Substitutions in an antibody Fv against an AlpA family phage regulatory protein

The target was an AlpA family phage regulatory protein from Bradyrhizobium, possibly a single domain of it.

Target (its residues carry no prefix): MLEMDDTRKGPRRMLRIEQVLELVPVGRTTLMRMIERKEFPSGHFISPNKRVWYEDEIELWQGSLPAESRRKKSAQRRAKAGQLR

Starting Fv (heavy chain H: and light chain L:, each numbered sequentially): VH: DVQLQESGPSLVKPSQTLSLTCSVTGDSDTTGSSSWIRKFPGNRLEYMGYVFNRGYLWYNPSLKSRISITRDTSKNQYYLDLNSVTTEDTATYYCANNGLKYWGQGTLVTVSA VL: DIVLTQSPATLSVTPGNSVSLSCRASQSIGDLLHWYQQKSHESPRLLIKAASTLMSGIPSRFSGSGSGTDFTLSINSVETEDFGMYFCQQSRGTLDTFGGGTKLEIK

All structures here were modelled, and every statement about binding is a prediction drawn from those models, not a measurement.

The first candidate made H:T31S + L:S91K, in CDR-H1 and CDR-L3. The starting Fv had no reliable pose, so neither old residue had known partners. Computed binding stayed about level. Removing a methyl group and adding a positive charge left the pose unresolved, and the start remained the baseline.

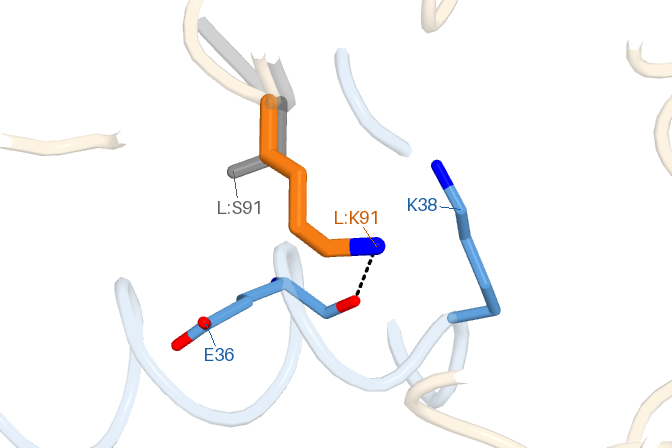
L:S91K near Glu36 and Lys38, with the old side chain gray, the new one orange and target residues blue. Throughout, dashed lines are the polar contacts of just the one model drawn; the text counts only contacts that most of the models share.

Next came H:D29L + H:S33T, replacing two CDR-H1 residues whose contacts were likewise unknown. Computed binding went down. Leucine removed a charge and threonine added a branch, but without a dependable pose the loss could not be explained.

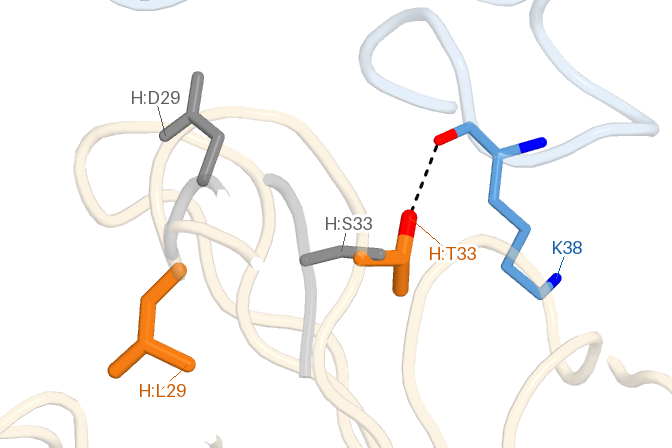
H:D29L + H:S33T near Lys38, with the old binder overlaid on the new pose.

In CDR-H2, H:N53L + H:L57A enlarged one hydrophobic surface and trimmed another, again at positions with no assignable partners. Computed binding fell. The placement was still uncertain and offered no reason why.

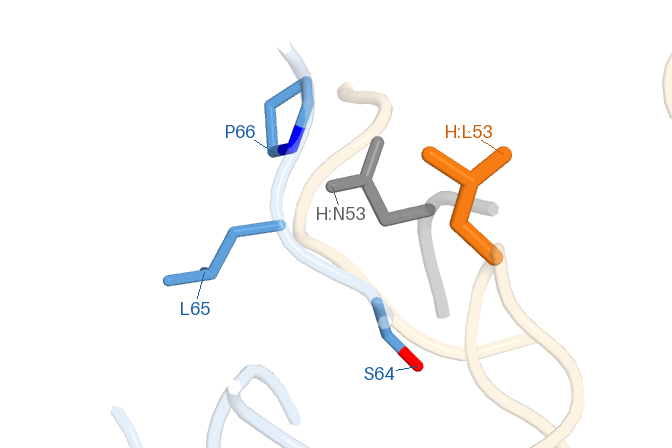
H:N53L beside Ser64, Leu65 and Pro66.

H:R54E + H:N98G + L:R92M touched CDR-H2, CDR-H3 and CDR-L3 of the still unplaced starting Fv. Computed binding went up, and this became the baseline. A credible pose emerged, with L:Met92 against Phe45 and its backbone hydrogen-bonded to Arg51, while H:Glu54 and H:Gly98 had no consistent partners. Shedding two arginines may have eased the approach to a target rich in basic residues, though no substitution could be credited alone.

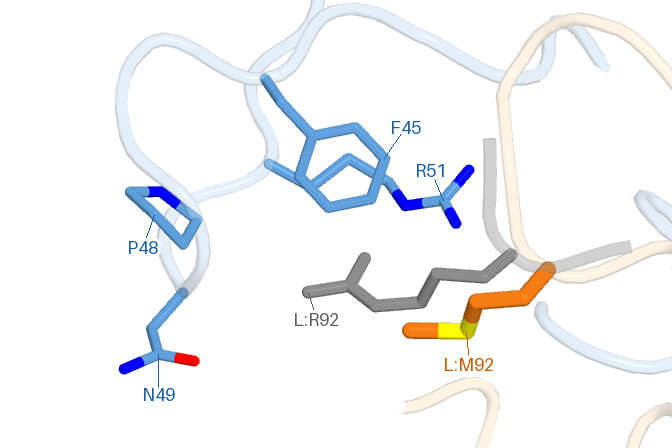
L:R92M with Phe45, Pro48, Asn49 and Arg51.

The following candidate was H:D27E + H:Y56F + L:D96S. H:Asp27 had hydrogen-bonded to Ser74, H:Tyr56 in CDR-H2 had rested on Pro41, Leu60 and Trp61, and L:Asp96 in CDR-L3 had formed a salt bridge with Lys38. Computed binding went down sharply, and the pose became unreliable. Serine cannot supply the charge that paired with Lys38, a plausible cause, although the missing tyrosine hydroxyl or the longer acid could also have mattered.

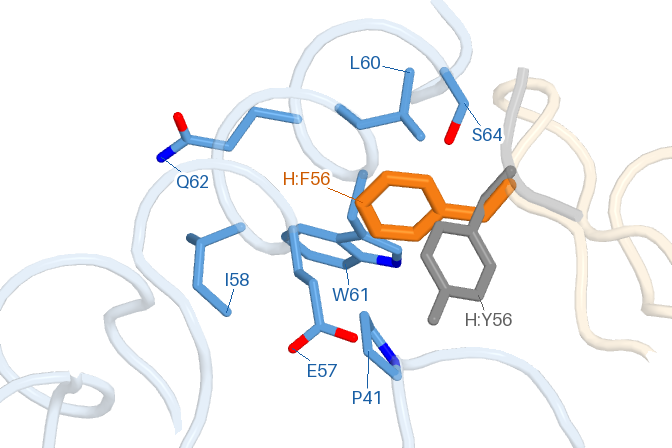
H:Y56F overlaid on the baseline pose near Pro41, Leu60 and Trp61.

H:G26M + H:D29G + H:Y50R replaced a glycine with no regular partner, an aspartate that grazed Arg70, and a CDR-H2 tyrosine lying against Lys38. The result was a large drop in computed binding, with no trustworthy pose. An aromatic ring suits the long hydrocarbon stem of lysine, whereas arginine would probably repel its charged tip.

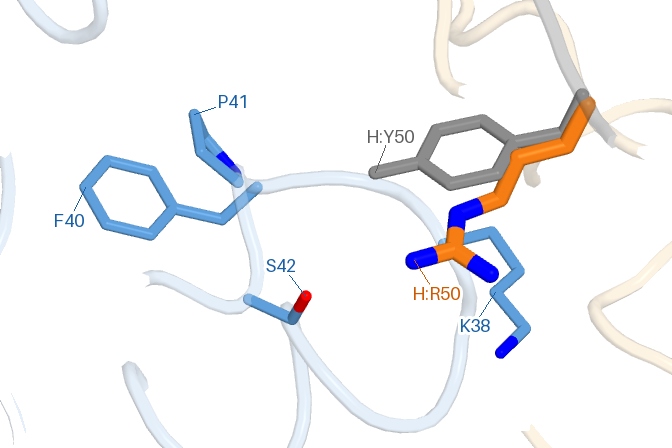
H:Y50R overlaid on the baseline pose near Lys38, Phe40, Pro41 and Ser42.

Within CDR-H1, H:G26Q + H:S28A + H:D29H altered residues whose only contact was the light touch of H:Asp29 on Arg70. Computed binding declined, and the model no longer placed the Fv with confidence. So little contact hardly explained this; the loop's shape, or its negative charge near the target's basic tail, may have contributed.

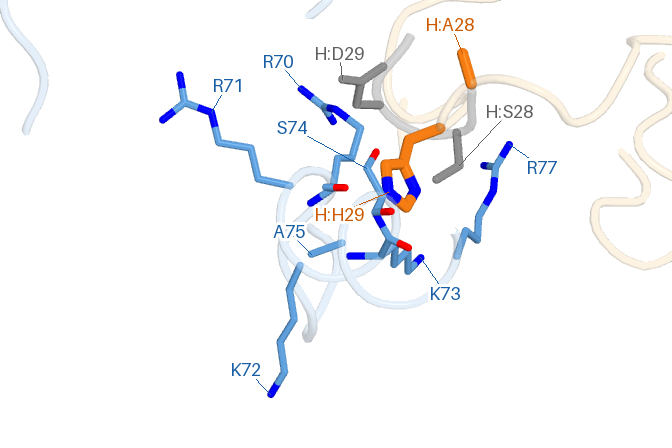
H:S28A + H:D29H overlaid on the baseline pose beside the stretch from Arg70 to Arg77.

L:S91D + L:M92Y changed neighbours in CDR-L3, where the serine had brushed Glu36 and the methionine had contacted Phe45 and Arg51. Computed binding rose, and both were carried forward. L:Tyr92 lay across Phe45 and Pro48, while L:Asp91 found no steady partner. Elsewhere, L:Leu32 reached Phe45 and H:Gly99 gained a backbone-to-backbone hydrogen bond with Arg37, though H:Phe52 left Leu65. The gain may have come from this wider resettling as much as from the new ring.

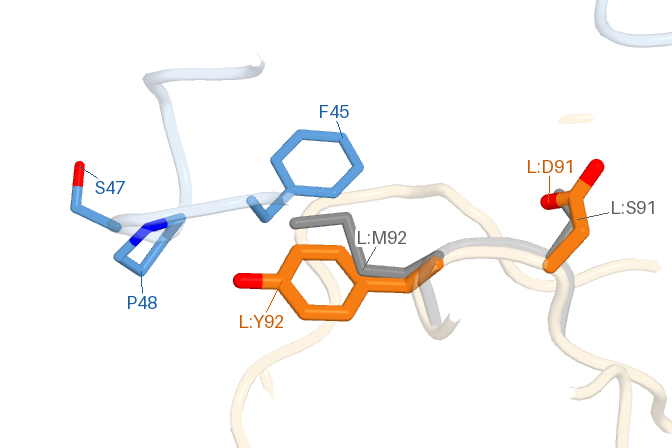
L:S91D + L:M92Y near Phe45, Ser47 and Pro48, with the old binder overlaid on the new pose.

H:L57R + H:G98P replaced a leucine that sat on Met1 and a CDR-H3 glycine that just reached Glu36 and Arg37. Computed binding fell steeply, leaving no reliable pose. Proline restricts the backbone and may have disturbed the adjacent bond from H:Gly99 to Arg37, while arginine put a charge at a hydrophobic contact.

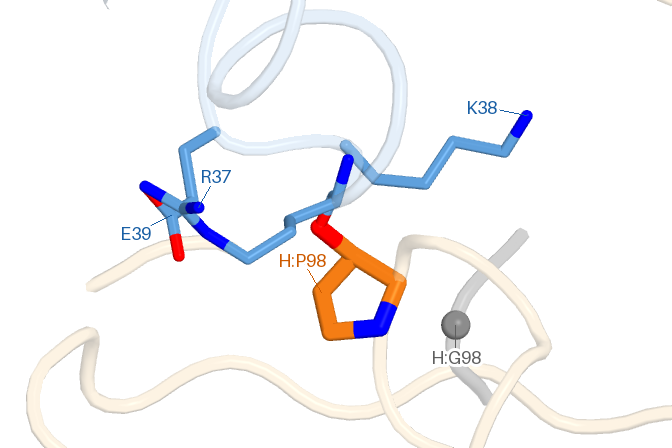
H:G98P beside Arg37, Lys38 and Glu39.

For H:G55A + L:Y92R, the outgoing glycine had shared a backbone hydrogen bond with Leu2, and the tyrosine had covered Phe45 and Pro48. Computed binding was essentially unchanged, so the baseline stayed. H:Ala55 met Ser64 and L:Arg92 still lay on Phe45, but H:Asn53 and H:Glu54 lost Pro66, and H:Glu54 lost its backbone bond to Ser64. Phe45 apparently accepted a long side chain as well as an aromatic one.

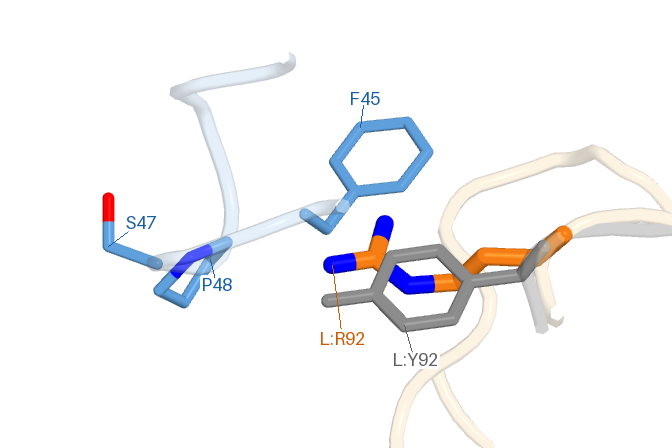
L:Y92R with Phe45, Ser47 and Pro48.

Three side chains grew in H:S28F + H:V51L + H:G99R. The serine and valine had no lasting target contacts, and the glycine's backbone had bonded to that of Arg37. Computed binding went down by a wide margin, and the pose grew uncertain. Such a close backbone approach likely left little room for arginine, which also brought like charge toward Arg37 and Lys38.

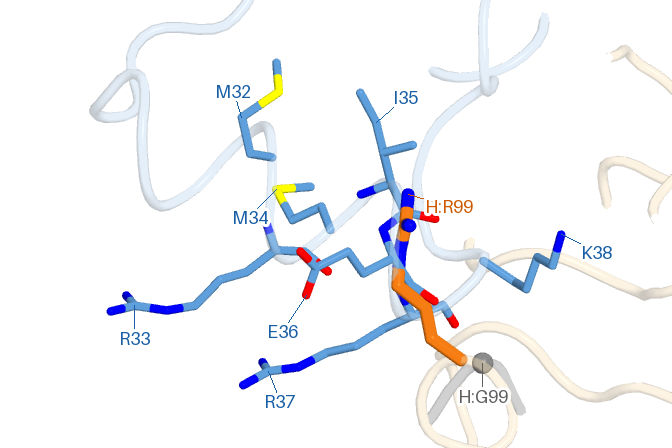
H:G99R overlaid on the baseline pose near Glu36, Arg37 and Lys38.

H:G32H + H:Y56D exchanged a glycine that skimmed Glu39 and the tyrosine nestled among Pro41, Leu60, Trp61 and Ser64. A large fall in computed binding followed, with no dependable placement. A short, charged aspartate would cover this mostly hydrophobic patch poorly, though the added histidine may have shared responsibility.

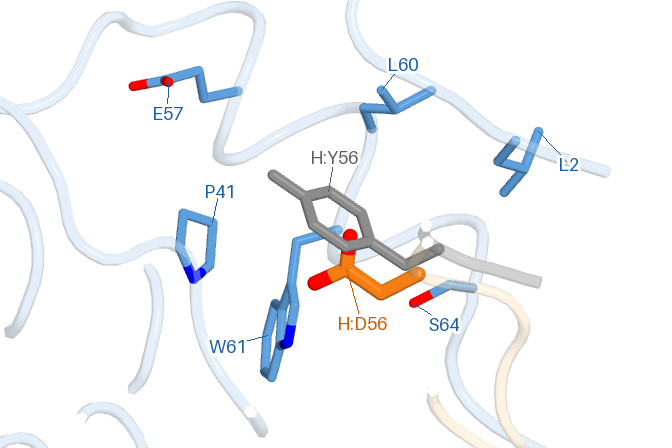
H:Y56D overlaid on the baseline pose near Pro41, Leu60, Trp61 and Ser64.

The same tyrosine changed in H:S28R + H:S33V + H:Y56I, along with the uninvolved H:Ser28 and with H:Ser33, which had touched Lys38 and hydrogen-bonded to its backbone. Computed binding dropped heavily, and no convincing pose remained. Valine lacks a hydroxyl for hydrogen bonding, and isoleucine lacks tyrosine's flat ring and polar tip. Phenylalanine, aspartate and isoleucine at H:56 had each accompanied a large loss, suggesting a need for tyrosine itself, although none was tested alone.

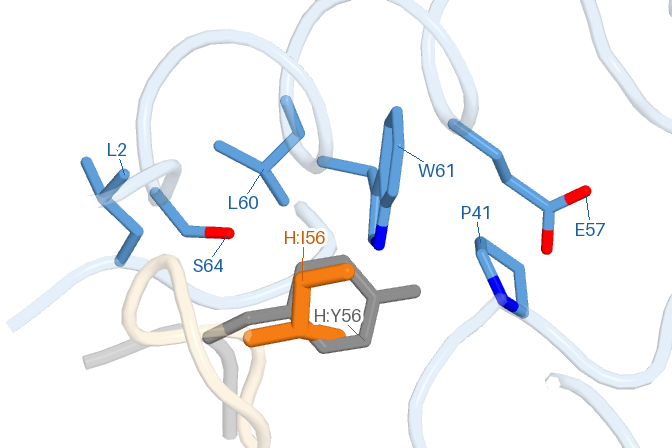
H:Y56I overlaid on the baseline pose near Pro41, Leu60, Trp61 and Ser64.

With H:S33D + H:G55S, the residues replaced were the serine bonded to the Lys38 backbone and the glycine bonded to the Leu2 backbone. Computed binding went far down, and the pose lost its certainty. Although Lys38 is positive, aspartate cannot donate a hydrogen bond to a backbone carbonyl, and Glu39 lies next door. Since alanine had been tolerated at H:55, the aspartate seemed the likelier cause.

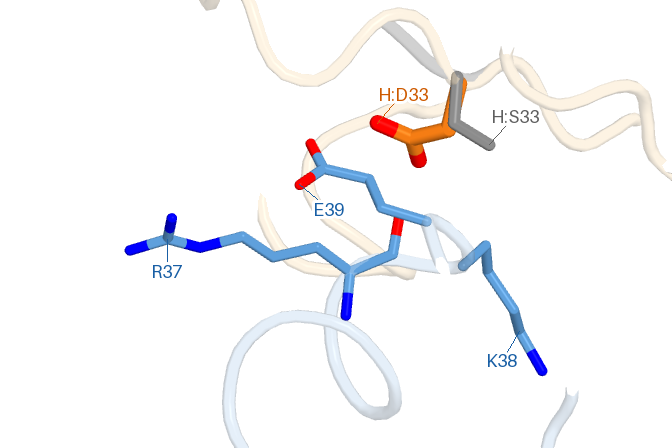
H:S33D overlaid on the baseline pose beside Arg37, Lys38 and Glu39.

H:F52N + H:L57F took away the CDR-H2 ring that pressed on Glu39 and Trp61 and the leucine that touched Met1. Computed binding decreased greatly, without a reliable pose. Small, polar asparagine probably left Trp61 poorly covered, but every replacement of H:Leu57 had also come with a loss, so either could have been responsible.

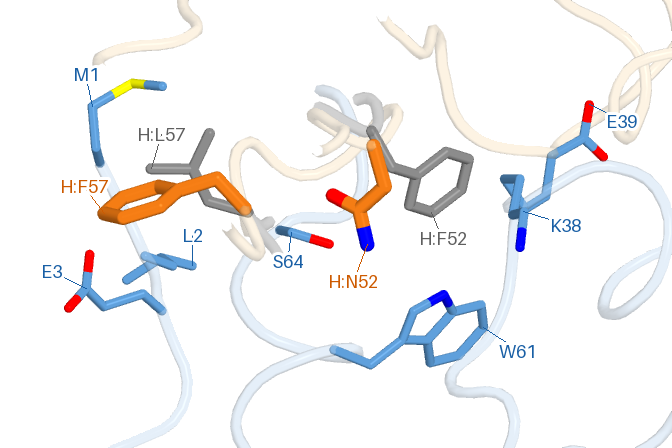
H:F52N + H:L57F overlaid on the baseline pose near Met1, Glu39 and Trp61.

On the light chain, L:G30N + L:T94Q replaced a CDR-L1 glycine with no stable contact and a CDR-L3 threonine that only skirted Ser42, Gly43 and His44. Computed binding went up, making this the baseline. L:Asn30 hydrogen-bonded to the Pro48 backbone, and L:Gln94 bonded to the Gly43 backbone and to His44, against which it also packed. Framework L:Lys49 met Glu36, while L:Tyr92 let go of Pro48. The amides seemed to reach polar groups that the shorter residues could not.

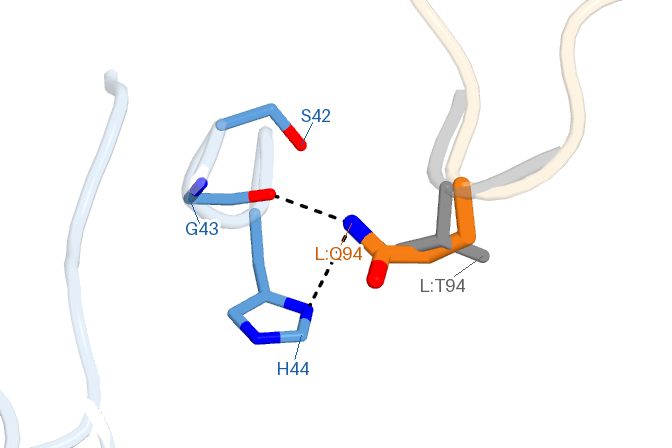
L:T94Q with Ser42, Gly43 and His44.

H:S33G + H:F52Y removed the hydroxyl from the serine at Lys38 and added one to the ring on Glu39 and Trp61. Computed binding went down, though the pose held. H:Gly33 made a backbone bond to Arg37 in place of the Lys38 contacts, and H:Tyr52 kept Glu39 but lost Trp61. The new bond evidently did not make up for what was given up.

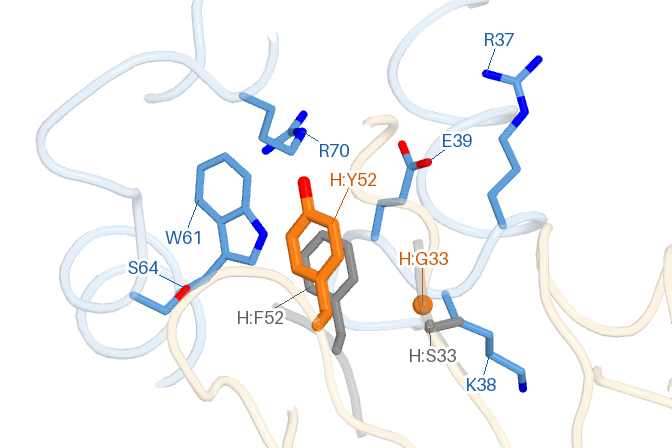
H:S33G + H:F52Y near Arg37, Lys38, Glu39 and Trp61.

H:N53G + H:W58H shrank two CDR-H2 residues, an asparagine resting on Pro66 and a tryptophan with no persistent target contact. Computed binding increased, and the pair was kept. H:Gly53 only grazed Ser64 and Pro66, and H:His58 remained unengaged, so their own contacts did not explain the gain. Glycine may have let the loop settle more closely, as H:Phe52 now reached Leu65 again.

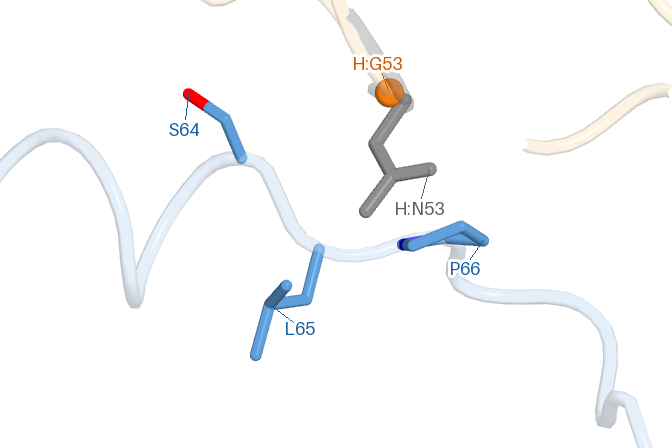
H:N53G beside Ser64, Leu65 and Pro66.

That candidate was the best overall, with a confidently modelled interface and computed binding far above the start. It carried H:N53G + H:R54E + H:W58H + H:N98G + L:G30N + L:S91D + L:M92Y + L:T94Q, with position L:92 having passed from arginine through methionine.

Final Fv: VH: DVQLQESGPSLVKPSQTLSLTCSVTGDSDTTGSSSWIRKFPGNRLEYMGYVFGEGYLHYNPSLKSRISITRDTSKNQYYLDLNSVTTEDTATYYCANGGLKYWGQGTLVTVSA VL: DIVLTQSPATLSVTPGNSVSLSCRASQSINDLLHWYQQKSHESPRLLIKAASTLMSGIPSRFSGSGSGTDFTLSINSVETEDFGMYFCQQDYGQLDTFGGGTKLEIK

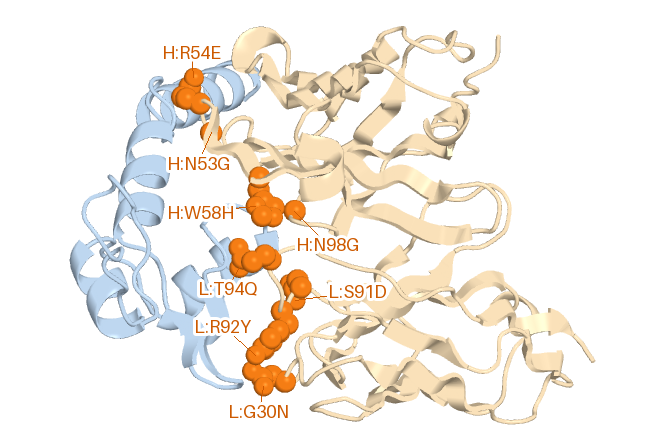
The final complex, with the target pale blue, the binder pale orange and side chains that differ from the start as orange spheres.

The predictions favored a binder that surrounded Lys38, with H:Tyr50 and framework H:Tyr47 along its side chain, the acid L:Asp96 at its tip, and a small hydrogen-bond donor, H:Ser33, at its backbone. Beside it, H:Gly99 approached the Arg37 backbone and L:Lys49 paired with Glu36. The patch formed by Pro41, Leu60, Trp61 and Leu65 favored the aromatic pair H:Phe52 and H:Tyr56, with the H:Glu54 backbone bonded to Ser64. On the light-chain side, Phe45 took packing from L:Leu32 and a long or aromatic residue at L:92, while amides at L:30 and L:94 suited Pro48, Gly43 and His44.

The models disfavored candidates that put arginine at H:50 or H:99, proline at H:98, or anything tried in place of H:Ser33, H:Phe52, H:Tyr56, H:Leu57 or L:Asp96. Since every candidate combined substitutions, these preferences remained inferences. The predicted gains came from reworking lightly engaged or tolerant positions while preserving the residues around Lys38 and Trp61.